The target is shikimate kinase: MTVEAGTNVTLIGMPGSGKSTIGVVLAKRINRQFVDTDLVIQTSQQRTLQQIMDVDGFDRFCQIEEEAVLSLAVDYHVIATGGSVCYGPDGMAHLQKLGRIVFLKTSLATLEQRLSDMATRGIALKPGQSLEQLLHERNALYEKYAQITIECDGLNVERICERIEAALS

The starting binder is a nanobody, numbered sequentially along its chain: EVKLVESGGGLVQPGGSLRLSCAASGFDFSIGRLGWYRQTPGKQRDLVADIAILDITNYGDSVKGRFTISRDNTKNTVYLQMNSLKPEDTAVYYCARIRGYRDDGNIYWGQGTQVTVSS

Backbone model:
């Protein structure tokens, strides 16, 4: 029996890769709704992501994130995800059934610039972990799960959306 | 361990109403996807209604407009309000926690509660 392809587009990538911004613009361009799993987690937990990580720890946060993803039952959405979503294999399998997964790949240099310009950043680094080490670790996972990879450096939001749309065709 | 305990079943006349309750524990209820299925003897369990994150609801065609699923995160309880009941609604009703895609995901079941619609 052939499993029908899902109607959603999921964006994965590092914090600072622009998933939510690109996701909202993409959703408008391809006539889809938009959901951000970080906001869904915060609303359902009535806590910020940072509060969850501080009180419950990173491993527990990843479990909560995976369960939130597993509870998604949407159609015709662009789904923006958190940077740690890749650590939940059951959640990633569910996203693959919901539709196409697009990895927004962004270089270390670009991420460092974007994150240094932000007043508050909620990147969950392990003790002693550099952003470069985190990027290497997570890119391997993002590339494993994604059907489509977009090299985002040097492109504005509209160009990135055009690349995504071309790859979805 | 996931525990789901249904209550509120019983005998009711056609046109009547019942409200089923399911007390849940063993998982993060506020982010869980929960539902009600029903089964008549010799048939597979059919979806009646589910409620997902963002309170997105889905209903089986035969119950749309008559049944309403809801949940109370402060009581870890999911409800099924059943109105305008018909004899063909007679079944064992199961609370379910749905993890993953509905058709092939892991589904955790309660013990079931009998609903009988009969004059």
């Amino acid at each position: 029996m052939t499993v029908e392809a899902g109607t959603n587009v999921t964006l994965i990538g590092m914090p600072g890769s622009g998933k939510s911004t690109i996701g909202v613009v993409l959703a408008k361009r391809i006539n889809r709704q938009f959901v951000d799993t970080d906001l869904v987690i915060q609303t359902s937990q009535q806590r910020t992501l940072q509060q969850i990580m501080d009180v419950d720890g990173f491993d527990r946060f990843c479990q909560i994130e995976e369960e939130a993803v597993l509870s998604l039952a949407v159609d015709y959405h662009v789904i923006a995800t958190g940077g740690s979503v890749c650590y939940g294999p059951d959640g990633m399998a569910h996203l693959q059934k919901l539709g196409r997964i697009v990895f927004l790949k962004t270089s270390l240099a670009t991420l460092e610039q974007r994150l240094s310009d932000m007043a508050t950043r909620g990147i969950a680094l392990k003790p002693g972990q550099s952003l470069e080490q985190l990027l290497h670790e997570r890119n391997a996972l993002y590339e494993k799960y994604a059907q489509i990879t977009i090299e985002c450096d040097g492109l504005n939001v509209e160009r990135i959306c055009e690349r995504i749309e071309a790859a979805l065709s | 361990e996931v525990k789901l305990v249904e209550s509120g079943g019983g005998l009711v006349q056609p046109g009547g109403s019942l409200r089923l309750s399911c007390a849940a524990s063993g998982f993060d209820f506020s982010i869980g996807r929960l539902g009600w299925y029903r089964q008549t003897p010799g048939k597979q369990r059919d979806l009646v209604a589910d409620i997902a994150i963002l309170d997105i609801t889905n209903y089986g065609d035969s119950v749309k407009g008559r049944f309403t699923i809801s949940r109370d995160n402060t009581k870890n309880t999911v409800y099924l309000q059943m109105n305008s009941l018909k004899p063909e609604d007679t079944a064992v009703y199961y609370c379910a926690r749905i993890r993953g895609y509905r058709d092939d995901g892991n589904i955790y079941w309660g013990q079931g509660t009998q609903v009988t619609v009969s004059s």

All structures and binding outcomes here are computed predictions, and none has been measured.

## Design 1: Ile31Asn

As a variant of the starting binder, Ile31Asn is predicted to bind more weakly. In the binder's CDR1, Ile31 rests against target Ile64 and Glu67 and makes a backbone hydrogen bond to target Ser71. With asparagine, no reliable pose emerges, perhaps because a polar amide suits this helical patch less well than a hydrocarbon does. The starting design is kept.

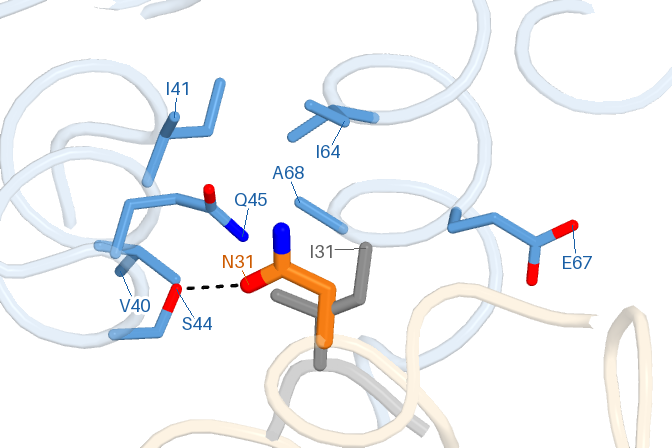
Ile31Asn near target Ile64, Glu67 and Ala68, with the old side chain gray, the new one orange and target residues blue. Dashes in these pictures mark polar contacts in a single prediction; the text follows the consensus of the predictions, so the two can differ.

## Design 2: Ile56Leu/Gly100Glu

Introducing Ile56Leu/Gly100Glu lowers the predicted affinity, and neither substitution is kept. Binder Ile56, in CDR2, only grazes target Ala73 and Val74, while Gly100, in CDR3, hydrogen bonds backbone to backbone with target Leu70. The variant's placement is uncertain. Glutamate may crowd that close approach, but its effect cannot be separated from the leucine's.

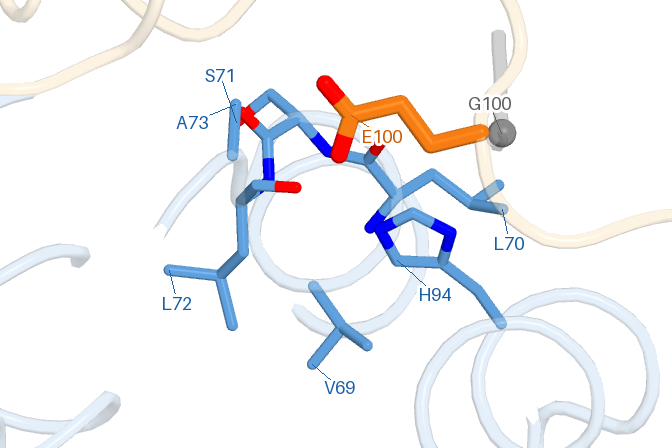
Gly100Glu, overlaid on the earlier pose, near target Leu70, Ser71 and His94.

## Design 3: Arg99Thr

Arg99Thr underperforms the starting design in predicted binding and is dropped. In CDR3, Arg99 forms salt bridges with target Glu67 and Asp90 and lies against target Leu70. Threonine gives no dependable pose, probably because it lacks both the charge and the reach to engage those carboxylates.

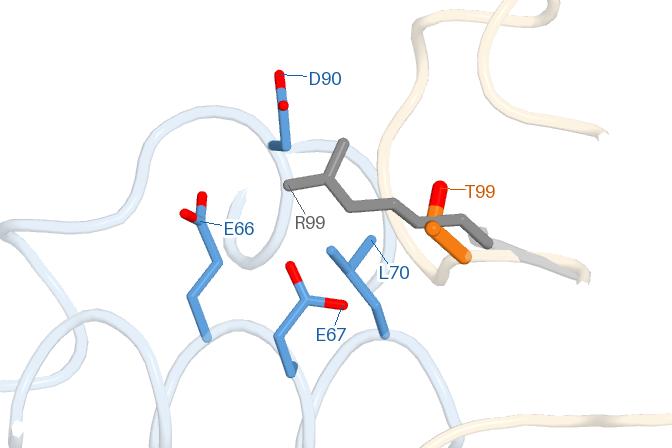
Arg99Thr, overlaid on the earlier pose, near target Glu67, Leu70 and Asp90.

## Design 4: Ile53Leu

The Ile53Leu variant looks like a better binder in the predictions and becomes the best design so far. Both versions of this CDR2 residue nestle among target Val40, Ala68, Ser71 and Leu72, but leucine adds a hydrogen bond between its backbone and that of Ser71. Moving the side-chain branch one carbon outward may let the main chains meet while preserving hydrophobic contact.

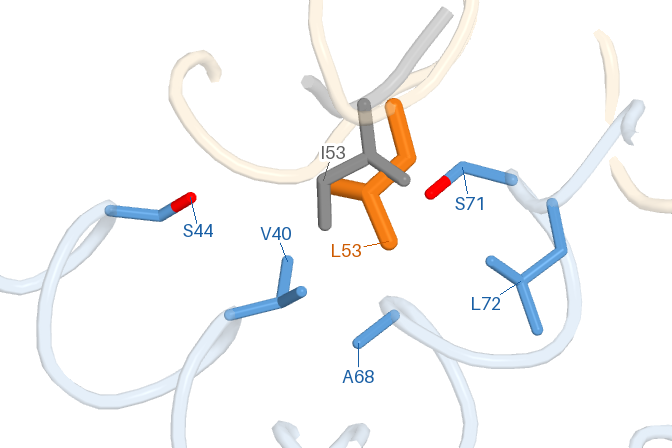
Ile53Leu among target Val40, Ala68, Ser71 and Leu72.

## Design 5: Leu54Gly/Tyr101Gly

Leu54Gly/Tyr101Gly yields a tighter predicted binder, and both substitutions carry forward. In CDR2, Leu54 only brushes target Val35 and Val40, and glycine still skims Val40. In CDR3, Tyr101 leans on target His94 and Lys97, whereas glycine retains just a faint contact with His94. Elsewhere, binder Ser30 gains a hydrogen bond to target Gln45. The loops may settle differently, but the thinner local contacts do not explain the gain.

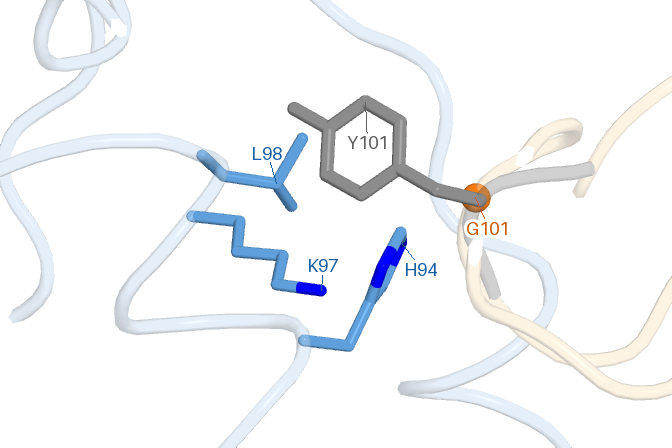
Tyr101Gly beside target His94, Lys97 and Leu98.

## Design 6: Arg33Phe

As a variant of the best design so far, Arg33Phe is predicted to be a far weaker binder, so arginine stays. Arg33, in CDR1, sits against target Ser71, and phenylalanine leaves the complex unresolved. A rigid ring may fit poorly where a flexible chain with a polar tip can adapt.

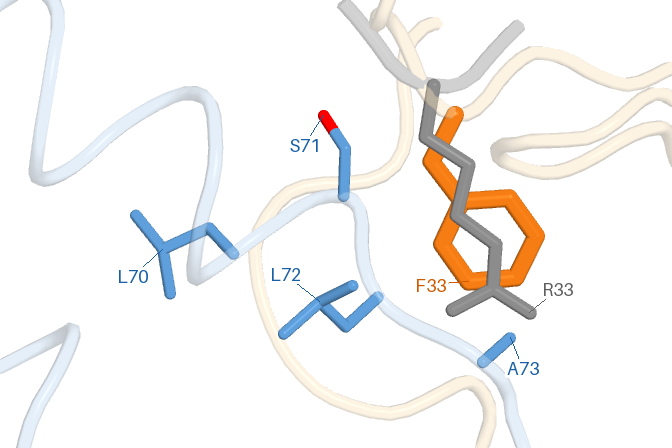
Arg33Phe near target Ser71, Leu72 and Ala73.

## Design 7: Gly32Thr/Arg97Glu

Introducing Gly32Thr/Arg97Glu sharply decreases the computed affinity, and the pair is discarded. Gly32, in CDR1, lightly touches target Ser71, and Arg97, in CDR3, forms a salt bridge with target Glu67. The variant has no trustworthy pose. Reversing the charge should repel Glu67, and threonine may crowd Ser71, so either or both could be responsible.

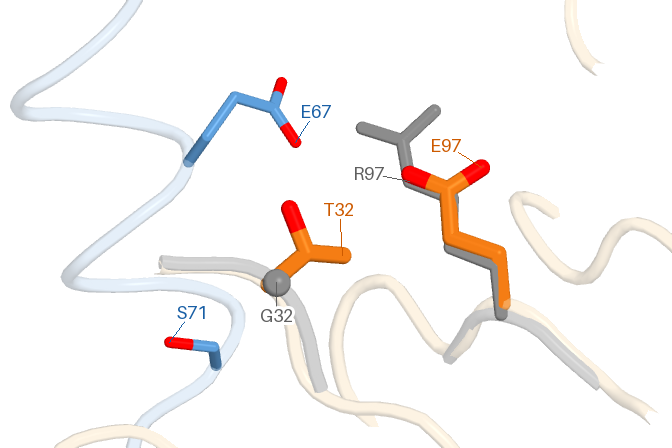
Gly32Thr/Arg97Glu, overlaid on the earlier pose, near target Glu67 and Ser71.

## Design 8: Asp28Lys/Gly100Leu

Asp28Lys/Gly100Leu falls far short of the best design so far in predicted binding and is set aside. Asp28, in CDR1, pairs its charge with target Arg60, while binder Gly100 bonds to the backbone of target Leu70. The variant cannot be placed reliably. Lysine would face a like charge and leucine could obstruct the backbone contact, though neither effect is isolated.

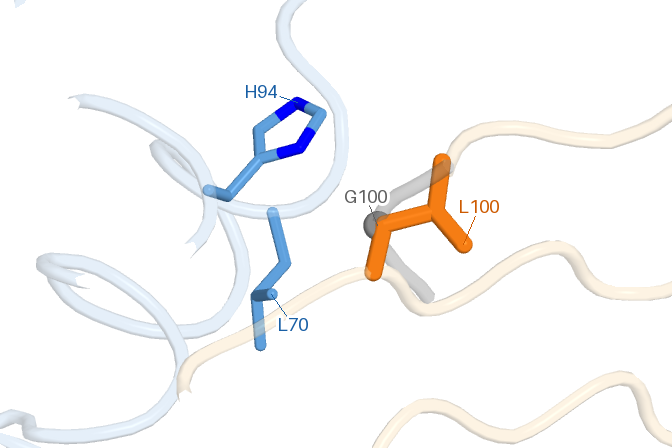
Gly100Leu, overlaid on the earlier pose, near target Leu70 and His94.

## Design 9: Gly32Tyr

The Gly32Tyr variant looks like a much worse binder in the predictions, so glycine remains. Binder Gly32 makes only glancing contact with target Ser71, yet tyrosine produces no convincing complex. Glycine may matter here for the room it leaves or the backbone shape it permits.

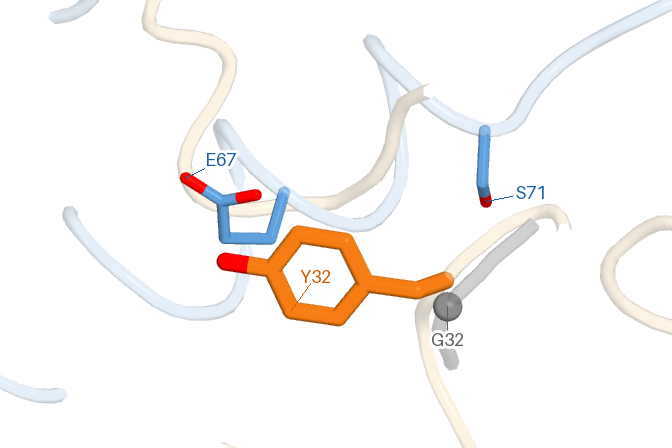
Gly32Tyr, overlaid on the earlier pose, near target Glu67 and Ser71.

## Design 10: Ile31Leu/Gly101Gln

Applying Ile31Leu/Gly101Gln yields tighter modelled binding, and both substitutions are kept. Binder Leu31 retains isoleucine's contacts with target Ile64 and Ala68 and its backbone hydrogen bond to Ser71, but no longer lies against Glu67. Where glycine hardly reaches target His94, binder Gln101 hydrogen bonds to it and rests on target Lys97.

Meanwhile, binder Ser30 loses its hydrogen bond to target Gln45, and binder Asp104 its salt bridge with target Lys97. The glutamine's contacts may outweigh these losses, although leucine could also contribute.

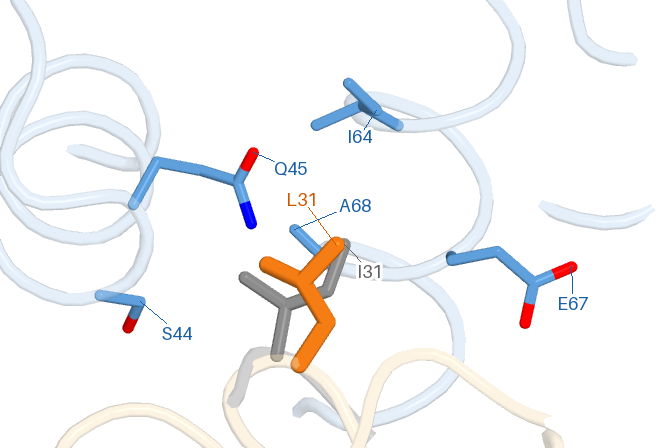
Ile31Leu beside target Ile64, Glu67 and Ala68.

## Design 11: Ser30Gln/Arg33Leu

Ser30Gln/Arg33Leu is expected to bind far more weakly than the best design so far and is not retained. In CDR1, Ser30 now touches target Ser44 and hydrogen bonds to its backbone. Binder Arg33 lies along target Ser71 and Ala73, with a backbone hydrogen bond to Ser71. No clear pose emerges for the variant. Glutamine may be too long for serine's place, or leucine a poor stand-in for arginine's extended chain.

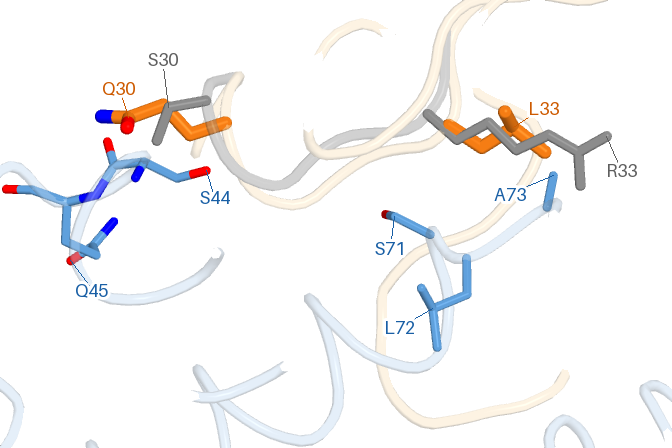
Ser30Gln/Arg33Leu, overlaid on the earlier pose, near target Ser44, Gln45, Ser71 and Ala73.

## Design 12: Leu53Trp

Introducing Leu53Trp reduces the predicted affinity, so leucine stays. Tryptophan keeps the contacts with target Val40, Ser71 and Leu72, including the backbone hydrogen bond, and trades Ala68 for Val35.

The effects spread. Binder Leu31 gains target Ser44 but loses Ile64 and its hydrogen bond to Ser71, and binder Arg33 stops resting on Ser71. Binder Arg99 adds a salt bridge with target Glu66 and packing against Asp90. The bulky indole seems to shift CDR1 at a cost these gains do not repay.

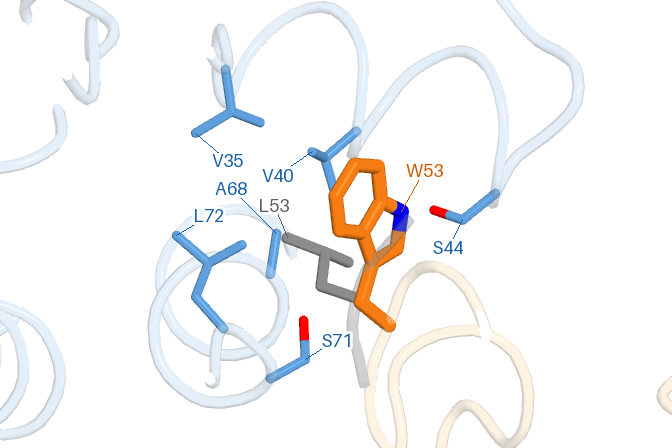
Leu53Trp among target Val35, Val40, Ala68, Ser71 and Leu72.

## Design 13: Leu31Ile/Arg99Asn

Leu31Ile/Arg99Asn greatly underperforms the best design so far in computed binding and is dropped. Binder Leu31 contacts target Ile64, Ala68 and Ser71, while binder Arg99 lies against target Glu67 and Leu70 and forms salt bridges with Glu67 and Asp90. The variant's binding mode is undetermined. Since earlier designs accommodate Ile31, losing arginine's charge and length is the likelier cause, though the pair cannot establish that.

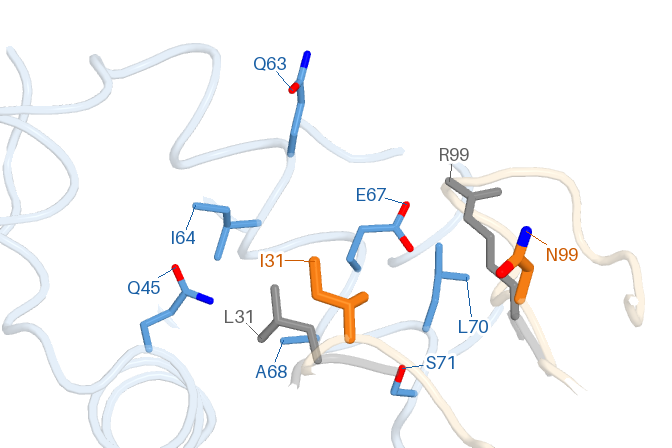
Leu31Ile/Arg99Asn, overlaid on the earlier pose, near target Ile64, Glu67, Ala68 and Leu70.

## Design 14: Asn58His

The Asn58His variant looks like a stronger binder in the predictions and is carried forward. Asn58, in CDR2, has no consistent contact with the target. Histidine rests against Ala73 in a target loop and hydrogen bonds to its backbone, suggesting that the larger polar ring spans a gap that asparagine cannot. Binder Asp28 also regains its salt bridge with target Arg60, and binder Ser30 its hydrogen bond to target Gln45.

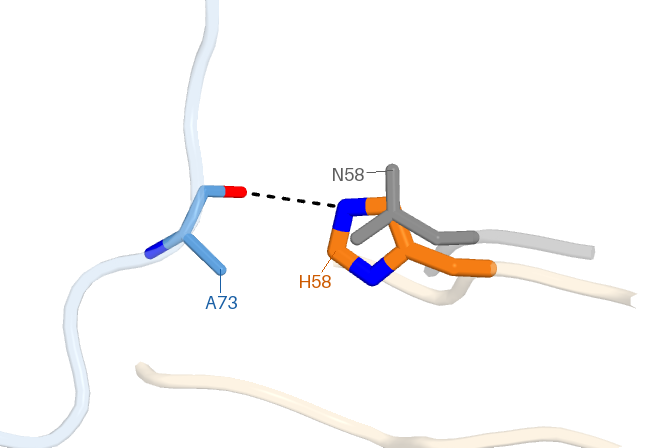
Asn58His beside target Ala73.

## Design 15: Arg99Lys

Arg99Lys, applied to this binder, yields looser predicted binding, so arginine is retained. Lysine preserves the salt bridge with target Glu67 and the contact with Leu70, but loses the bridge to Asp90 and the packing against Glu67. Charge alone appears insufficient: arginine's broad guanidinium group can probably span these acidic residues better than lysine's compact amine.

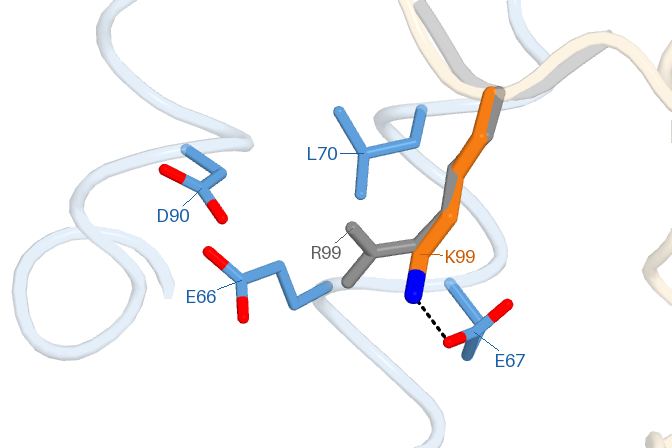
Arg99Lys near target Glu67, Leu70 and Asp90.

## Design 16: Leu53Glu

As a variant of the best design so far, Leu53Glu is a far weaker predicted binder and is discarded. Binder Leu53 fills the space among target Val40, Ala68, Ser71 and Leu72, whereas glutamate gives no credible pose. Burying a carboxylate in this largely nonpolar patch would probably strip away its water without supplying a partner charge.

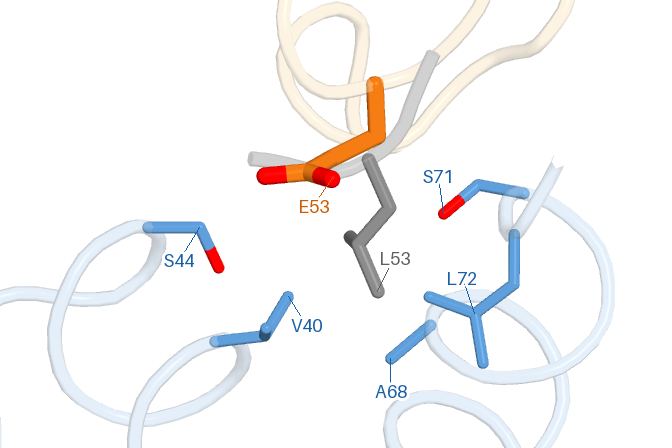
Leu53Glu among target Val40, Ala68, Ser71 and Leu72.

## The best design overall

Design 14 ranks highest and is predicted to bind far better than the start, with a confidently modelled interface. It carries Ile31Leu/Ile53Leu/Leu54Gly/Asn58His/Tyr101Gln.

Its sequence is: EVKLVESGGGLVQPGGSLRLSCAASGFDFSLGRLGWYRQTPGKQRDLVADIALGDITHYGDSVKGRFTISRDNTKNTVYLQMNSLKPEDTAVYYCARIRGQRDDGNIYWGQGTQVTVSS

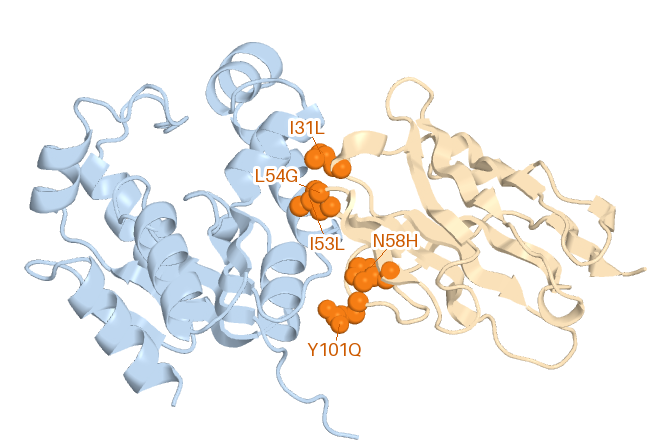
The whole final complex, with the target pale blue, the binder pale orange and side chains that differ from the start as orange spheres.

## What this target wants from a binder

The predictions favor medium-sized aliphatic side chains on the target's helices: binder Leu53 against target Val40, Ala68 and neighboring loop residue Leu72, and binder Leu31 against target Ile64 and Gln45. Backbone hydrogen bonds tie binder positions 31, 33 and 53 to target Ser71, and binder Gly100 to target Leu70.

Around this core, they favor complementary charges, with binder Arg99 spanning target Glu67 and Asp90, binder Arg97 also meeting Glu67, and binder Asp28 facing target Arg60. Polar binder residues complete the surface: Ser30 at target Ser44 and Gln45, Arg33 and His58 at target Ala73, and Gln101 at target His94 and Lys97. The preferences at binder positions 28, 30, 54, 97, 100 and 101 are less certain, because they rest on paired substitutions.

The predictions disfavor acidic or very bulky side chains at binder position 53, asparagine at 31, aromatic rings at 32 or 33, and replacing Arg99, even with lysine. More tentatively, they disfavor reversing the charge at 28 or 97 and adding bulk at 100.